# Antibody substitutions at a helical surface of a DUF2630 family protein

The antibody Fv covers a largely helical surface of its target, a DUF2630 family protein from Amycolatopsis, where hydrophobic side chains lie among charged ones.

Target sequence: MGPTSRAITDRLATLLDEEHDLRTRALHHGGGLSDTEQARLRKLEDELDAVMRLLEQRRALSVFDDNDGAAPADEN

Starting design: VH: QVQLQESGPGLVKPSQTLSLTCSFSGFSLDTGYYGVGWIRQPSGKGLEWLAHIYSGDYKSYNPSLKSRLTISKDTSKNQVSLKITSVTAADTAVYFCARIDILSAAFDSWGQGTLVTVSS VL: DIQMTQSTSSLSASVGDRVTITCRASQSIDNELNWYQQKPGKAVKLLIYWASNLQSGVPSRFSGSGSGTDYTLTISSLQQEDFATYFCQQGYALVLTFGQGTKLEIK

A model of the two together, with the target as the first chain:
Amino acid sequence: MGPTSRAITDRLATLLDEEHDLRTRALHHGGGLSDTEQARLRKLEDELDAVMRLLEQRRALSVFDDNDGAAPADEN
Amino acid sequence: QVQLQESGPGLVKPSQTLSLTCSFSGFSLDTGYYGVGWIRQPSGKGLEWLAHIYSGDYKSYNPSLKSRLTISKDTSKNQVSLKITSVTAADTAVYFCARIDILSAAFDSWGQGTLVTVSS
Amino acid sequence: DIQMTQSTSSLSASVGDRVTITCRASQSIDNELNWYQQKPGKAVKLLIYWASNLQSGVPSRFSGSGSGTDYTLTISSLQQEDFATYFCQQGYALVLTFGQGTKLEIK
């Protein structure tokens, strides 16, 4: 459904923007990230993985009309 | 500048395994949520998605070919590989690799394609 | 799988024409529809993502619209470089599918 899919992709976009900003700062400021920034990046990566799993689940629940069945991704 | 380039055998005999490599630059599969996918096109026909792999090792396969497909990545070399086992003439096509964006599931940068012919 | 249908396989048009190409999904895809341009000997090019968002570097004469199952690509004033084959693709499901293509030819 649109709102659920949109909510997930909006959340992903926000998290990806923050990840990009942190990595860009590390490249431009020489010394890398502060301890606080490194901790945030690690938590951010965990959040990204969680939201990505939600998106994968939403996409796997698509309707299978006309026997065009798609299995969810089965590699792990 | 995102770039992708396919490398393949050109000619493969029936029943053999087709191996393709996508070499890319301008993005990484270690960070961000981009992936690399494979799409093929038989002569005069449409586009058929085969498989893709994202950062974080999430893979998806076209279920009509799934038993014959294996996708893998070598992040240190910026390469993604696809194998198709037990090929037949129906696998003759131009093979493209392309970057896929996880948000839109769009292929936003494509290689030029490589022709693979399956013939005795 | 979600079937994508482009009912017109070939269109003839002249430079300057307004051209509309249609795409129908076998189920609602919530605007998760992308459009591509393919020319012989060239890399395939993304034009539109999420039904109506113009990809960076694509001329503003290209636009997309639609919702639910019915989507359109519009070229407001056709240029000589726009003669190509156009494909739609849904990104709604894990299994990605393309329409069969619409070839736009010079009249």
């Amino acid at each position: 459904m649109g709102p659920t899919s949109r909510a997930i992709t909006d959340r992903l976009a926000t998290l990806l923007d923050e990840e990009h900003d942190l990595r860009t700062r590390a490249l431009h400021h020489g010394g890398g990230l502060s301890d606080t920034e490194q901790a945030r990046l690690r938590k951010l990566e965990d959040e990204l993985d969680a939201v990505m799993r939600l998106l994968e689940q939403r996409r796997a629940l698509s309707v299978f009309d006309d026997n065009d069945g798609a299995a969810p991704a089965d590699e792990n | 500048q995102v770039q992708l380039q396919e490398s393949g055998p050109g000619l493969v005999k029936p029943s053999q395994t087709l191996s393709l490599t996508c070499s890319f630059s301008g993005f990484s599969l270690d960070t961000g949520y981009y992936g690399v996918g494979w799409i093929r096109q038989p002569s005069g026909k449409g586009l058929e998605w085969l498989a893709h792999i994202y950062s974080g090792d999430y893979k998806s396969y076209n279920p009509s070919l799934k038993s014959r497909l294996t996708i893998s990545k070598d992040t240190s070399k910026n390469q993604v590989s696809l194998k198709i086992t037990s090929v037949t003439a129906a696998d003759t096509a131009v093979y493209f690799c392309a970057r896929i964006d996880i948000l839109s599931a769009a292929f936003d940068s494509w290689g030029q394609g490589t022709l693979v012919t399956v013939s005795s | 799988d979600i079937q994508m249908t482009q009912s017109t396989s070939s269109l003839s048009a002249s430079v300057g024409d307004r051209v509309t190409i249609t795409c129908r999904a076998s189920q609602s895809i919530d605007n998760e529809l992308n459009w591509y341009q393919q020319k012989p000997g060239k890399a395939v090019k993304l034009l539109i993502y999420w039904a109506s968002n113009l990809q960076s570097g694509v001329p503003s004469r290209f636009s997309g619209s639609g919702s639910g199952t019915d989507y359109t690509l519009t070229i407001s004033s056709l240029q000589q470089e726009d003669f190509a084959t156009y494909f739609c693709q849904q990104g709604y499901a894990l299994v990605l599918t393309f329409g069969q293509g619409t070839k736009l030819e010079i009249k």

Numbering is sequential along each chain and follows no antibody scheme. Initially, the heavy-chain loops lie against target residues including L12, L16, L48 and M52, while the light chain reaches S5, R59 and A60. All structures and binding outcomes here are computed rather than measured. Each design is compared with the template, the best design so far.

## Heavy-chain G32→H / light-chain V95→P

Heavy-chain G32→H / light-chain V95→P is predicted to favor binding. In CDR-H1, glycine only grazes target L16 and E19, whereas histidine hydrogen-bonds to E19, E45 and D49 and rests against L48 and M52. The pose shifts, and heavy-chain H52, Y54 and S60 engage target E56. Neither residue at CDR-L3 position 95 keeps a stable target contact, but the substitutions' effects cannot be separated. Both enter the template.

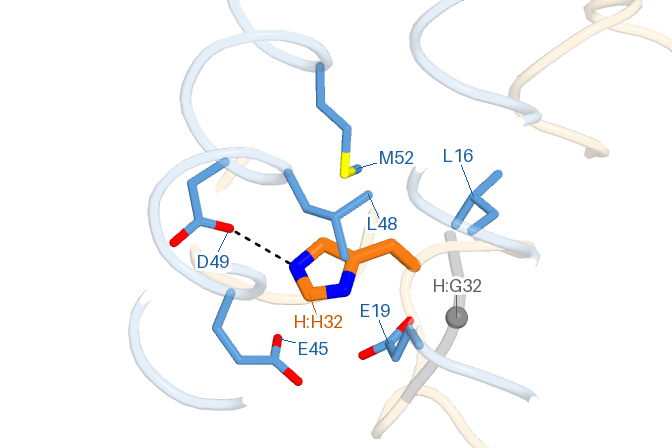
Heavy-chain G32→H, with the old residue gray, the new orange, and target residues including E19, E45 and D49 blue. Dashes in these pictures mark polar contacts in a single prediction; the description keeps to bonds found in a majority of the models.

## Heavy-chain S60→F

As a result of heavy-chain S60→F, predicted affinity falls. This CDR-H2 serine hydrogen-bonds to target E56, while phenylalanine only lies against it. Heavy-chain H52 also loses its bond to E56, suggesting that the ring disturbs the polar groups around the carboxylate. S60 stays.

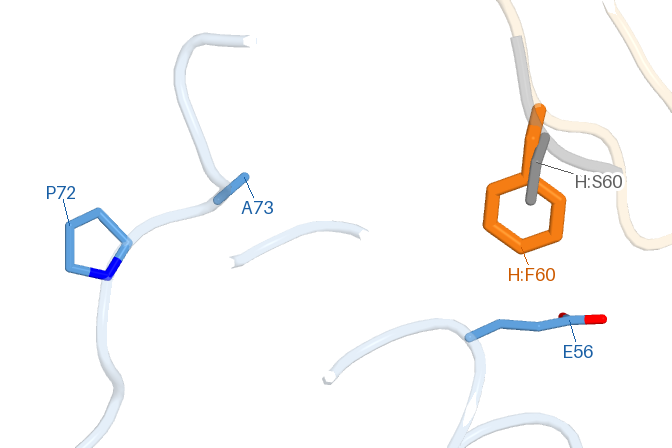
Heavy-chain S60→F beside target E56, P72 and A73.

## Light-chain L94→F

With light-chain L94→F, modelled binding holds steady. Both CDR-L3 residues touch target R59 and A60 and form a backbone-to-backbone hydrogen bond with R59, which may explain the tolerance. In a shifted pose, phenylalanine and heavy-chain I102 also reach target E56, without evident benefit. The template keeps leucine.

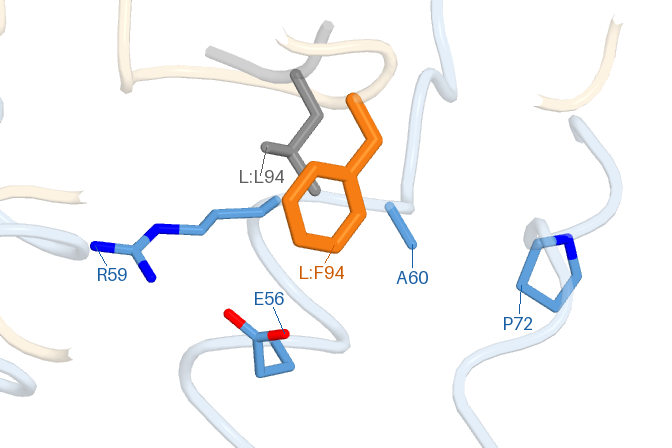
Light-chain L94→F with target E56, R59 and A60.

## Heavy-chain H32→R / Y58→Q

Heavy-chain H32→R / Y58→Q has essentially no predicted effect. Arginine replaces histidine's hydrogen bonds with salt bridges to target E19 and D49, but approaches the like-charged R23. In CDR-H2, glutamine retains tyrosine's contacts with target M52 and R53 and gives up E56, A73 and D74. Neither substitution is retained.

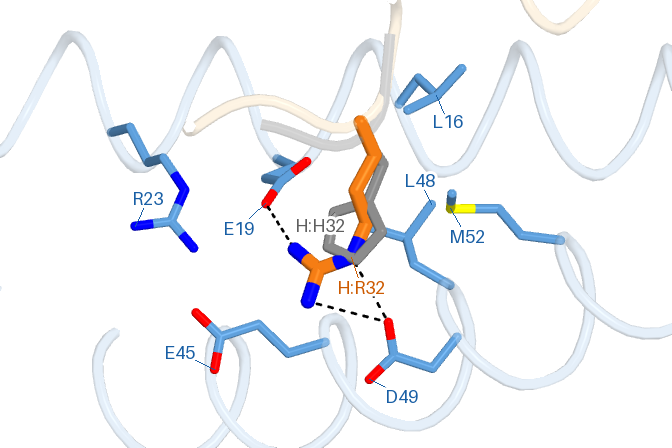
Heavy-chain H32→R among target E19, R23, E45 and D49.

## Heavy-chain Y54→H / S60→V

After heavy-chain Y54→H / S60→V, computed affinity is neither gained nor lost. The pose shifts, and valine touches target E56 without serine's hydrogen bond. Histidine keeps tyrosine's contacts with target M52 and E56 and adds a hydrogen bond to E56, so one CDR-H2 change may compensate for the other. The template is unchanged.

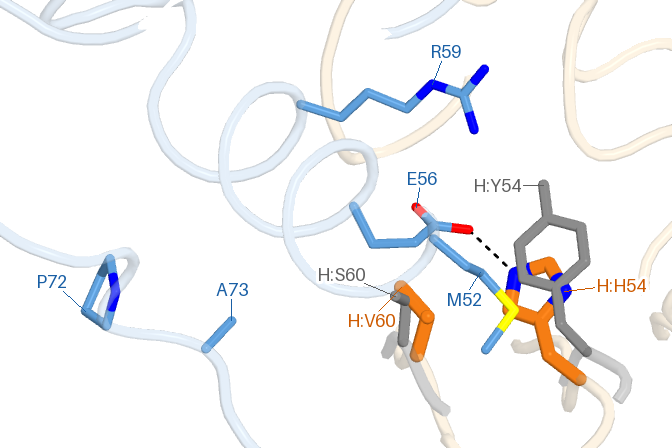
Heavy-chain Y54→H / S60→V near target M52, E56 and R59.

## Heavy-chain Y58→D

With heavy-chain Y58→D, predicted binding stays about level. Tyrosine lies across target M52, R53, E56, A73 and D74, whereas aspartate forms only a salt bridge with R53. The charge pairing plausibly offsets the lost packing. Aspartate is not carried forward.

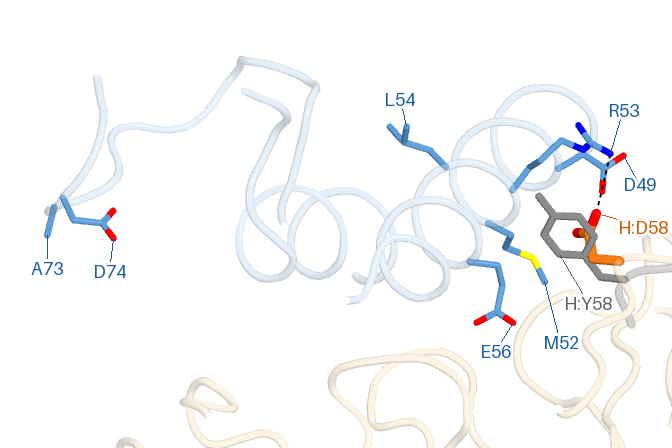
Heavy-chain Y58→D beside target M52, R53 and E56.

## Heavy-chain H32→R

Heavy-chain H32→R alone is predicted to be neutral. Histidine's hydrogen bonds again give way to salt bridges with target E19 and D49, while packing against L48 and M52 persists in a shifted pose. Repulsion from target R23, and a lost contact between heavy-chain Y54 and target M52, may cancel any benefit. Histidine remains.

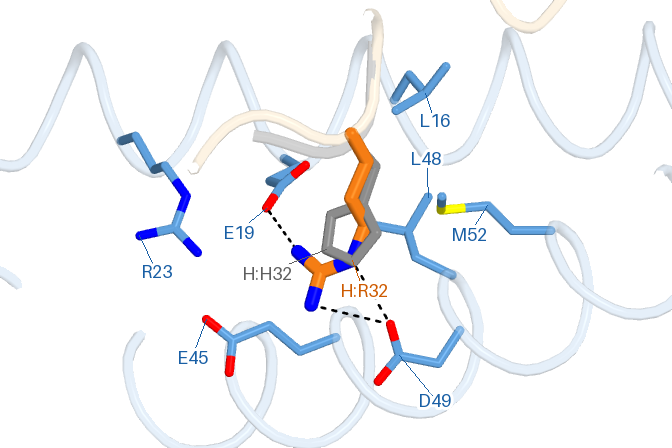
Heavy-chain H32→R with target E19, R23, D49 and M52.

## Heavy-chain Y58→R / light-chain D30→F

As a result of heavy-chain Y58→R / light-chain D30→F, expected affinity drops. The complex cannot be modelled reliably, so the new contacts are unknown. In the template, Y58 touches target R53, which could repel an arginine, and D30 in CDR-L1 brushes target R6. Either substitution could be responsible, and neither is kept.

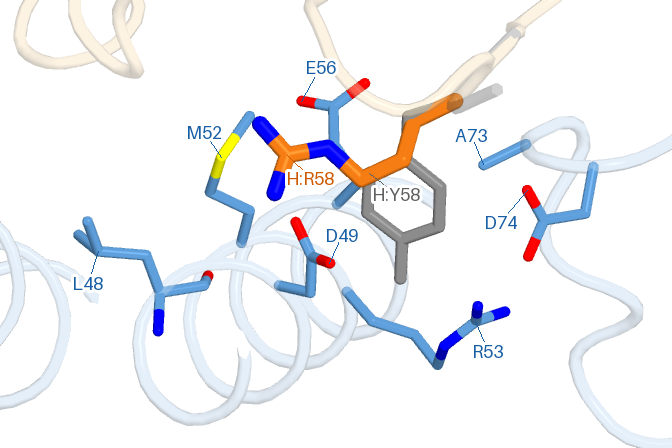
Heavy-chain Y58→R, overlaid on the template's pose, near target M52, R53 and E56.

## Heavy-chain Y58→L

With heavy-chain Y58→L, predicted binding improves. Leucine preserves tyrosine's contacts with target M52, R53 and E56 and releases A73 and D74 as the pose shifts. A compact nonpolar side chain may fit this helix better than the aromatic or polar alternatives, although the contacts alone do not explain the gain. L58 joins the template.

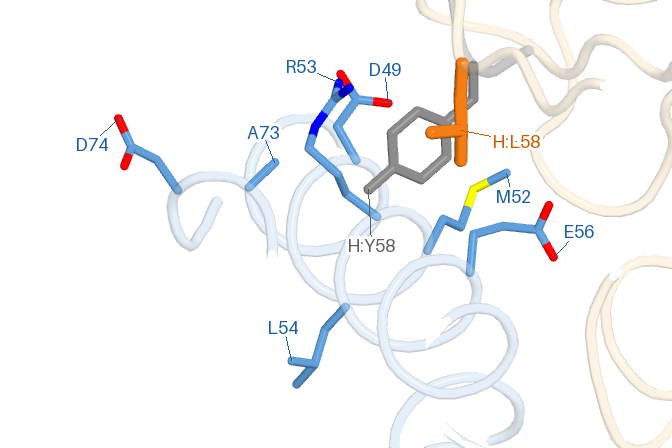
Heavy-chain Y58→L with target M52, R53, E56, A73 and D74.

## Light-chain Y92→H

Light-chain Y92→H makes no appreciable difference to computed binding. In the template, this CDR-L3 tyrosine only skims target R59, and histidine is similarly marginal against R59 and S62, apparently leaving little to gain or lose. Heavy-chain H32 stops packing against target E45. Tyrosine stays.

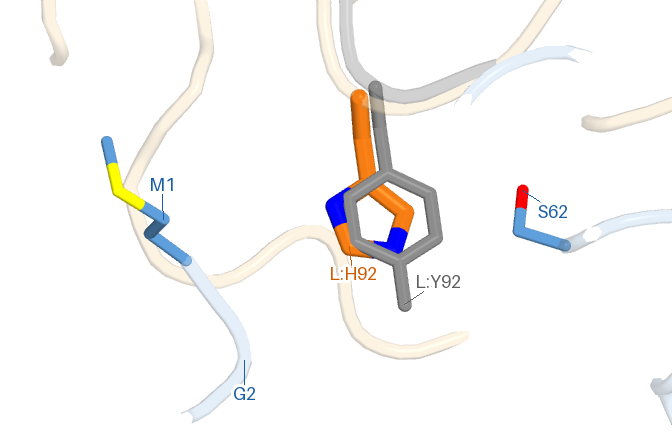
Light-chain Y92→H near target M1, G2 and S62.

## Heavy-chain S60→Y

Following heavy-chain S60→Y, predicted affinity declines. Tyrosine exchanges serine's hydrogen bond to target E56 for packing against E56, P72 and A73. The pose shifts, and light-chain E32 gains a salt bridge with target R58, but heavy-chain L58 loses contact with target E56. As with phenylalanine, the ring appears too bulky here. Serine is retained.

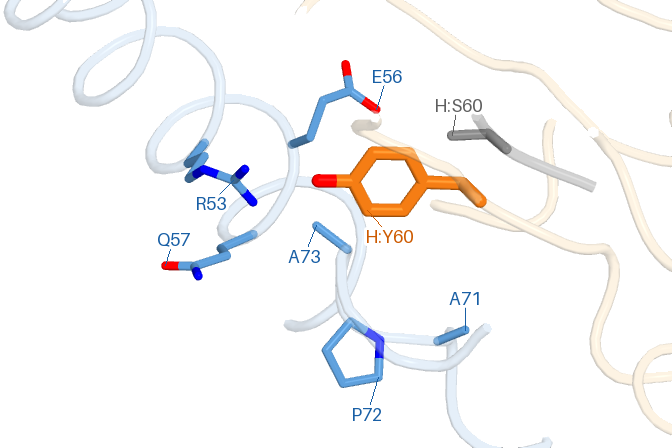
Heavy-chain S60→Y beside target E56, P72 and A73.

## Heavy-chain L103→Y / light-chain L94→I

With heavy-chain L103→Y / light-chain L94→I, modelled binding weakens. In CDR-H3, tyrosine keeps leucine's contacts with target T9 and L12 and its backbone bond to R59, but loses A13 and L16. Light-chain I94 reproduces the earlier contacts. Poorer packing at heavy-chain position 103 is the likelier cause, though it is not isolated. Both substitutions are dropped.

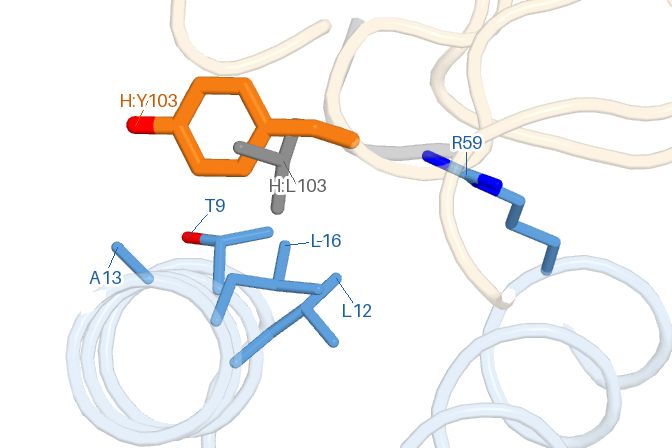
Heavy-chain L103→Y with target T9, L12, A13, L16 and R59.

## Light-chain Y92→F

Light-chain Y92→F has no notable predicted effect. Tyrosine makes only glancing contact with target R59, as phenylalanine does with R59 and S62, so the hydroxyl seems dispensable. The template is unchanged.

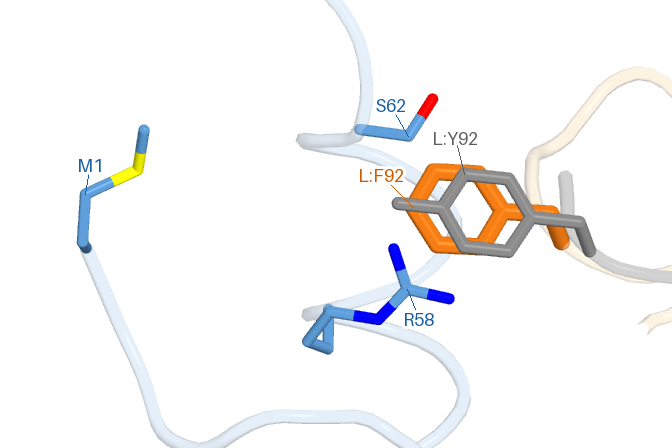
Light-chain Y92→F near target M1, R58 and S62.

## Heavy-chain Y33→M

As a result of heavy-chain Y33→M, predicted affinity rises. Both side chains rest against target L16, but their neighbours gain contacts. Heavy-chain T31 meets target R23, and heavy-chain H32 adds packing and a backbone hydrogen bond to target E19. The slimmer, flexible methionine may let CDR-H1 settle closer. M33 enters the template.

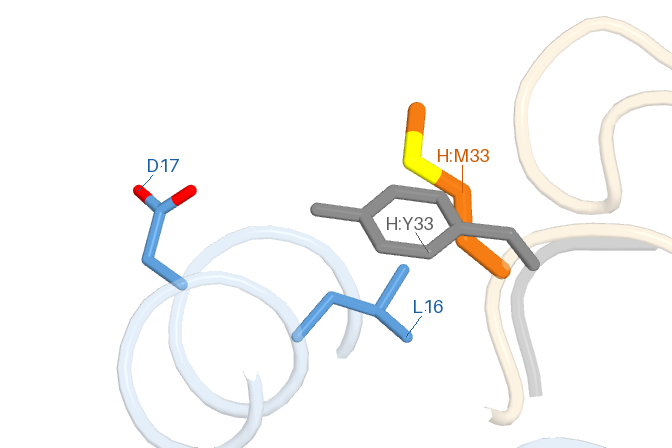
Heavy-chain Y33→M beside target L16 and D17.

## Heavy-chain A105→I

With heavy-chain A105→I, computed binding weakens. This CDR-H3 alanine scarcely reaches target R59, whereas isoleucine packs against it. Although heavy-chain H32 gains a hydrogen bond to target E45, heavy-chain I102 loses its backbone bond to target R59 and its contacts with L55 and E56. The added bulk probably displaces that part of the loop. Alanine stays.

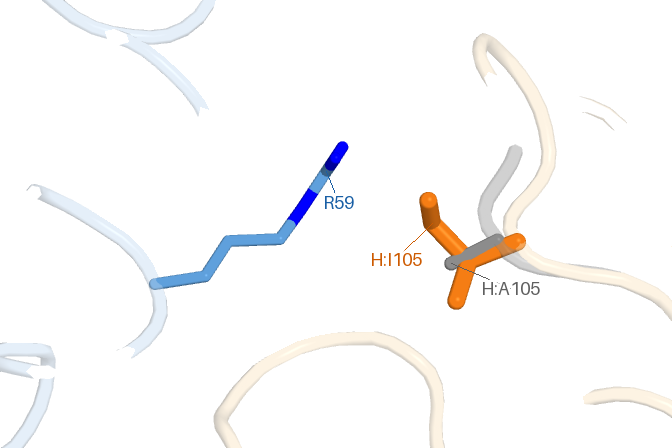
Heavy-chain A105→I next to target R59.

## The resulting design and the target's preferences

The best design carries heavy-chain G32→H / Y33→M / Y58→L and light-chain V95→P. Its predicted binding is far better than that of the starting design, and its interface is modelled with moderate confidence.

Final design: VH: QVQLQESGPGLVKPSQTLSLTCSFSGFSLDTHMYGVGWIRQPSGKGLEWLAHIYSGDLKSYNPSLKSRLTISKDTSKNQVSLKITSVTAADTAVYFCARIDILSAAFDSWGQGTLVTVSS VL: DIQMTQSTSSLSASVGDRVTITCRASQSIDNELNWYQQKPGKAVKLLIYWASNLQSGVPSRFSGSGSGTDYTLTISSLQQEDFATYFCQQGYALPLTFGQGTKLEIK

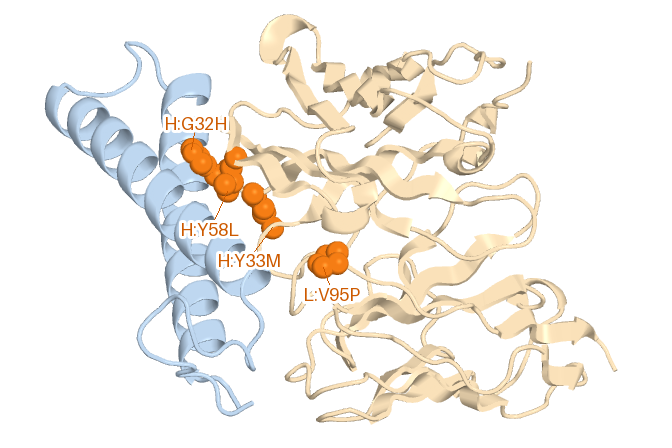
The whole final complex, with the target pale blue, the binder pale orange and side chains that differ from the start as orange spheres.

In CDR-H1, the predictions favor a hydrogen-bond donor at heavy-chain position 32 that reaches target E19 and D49 while covering L48 and M52, with histidine and arginine performing similarly. They prefer methionine to tyrosine at heavy-chain position 33, against target L16, and leucine at heavy-chain position 58, against target M52 and R53.

Target E56 is best served by nearby donors, such as heavy-chain H52 and the small S60. The aliphatic heavy-chain I102 and L103 cover the hydrophobic patch around target L12, and their backbones join those of light-chain G91 and L94 in holding target R59. Light-chain positions 92 and 94 tolerate some side-chain variation.

The predictions disfavor aromatic rings at heavy-chain position 60 and added bulk at heavy-chain position 105. Heavy-chain R58 and Y103 also look unfavorable, though each appears only alongside another substitution.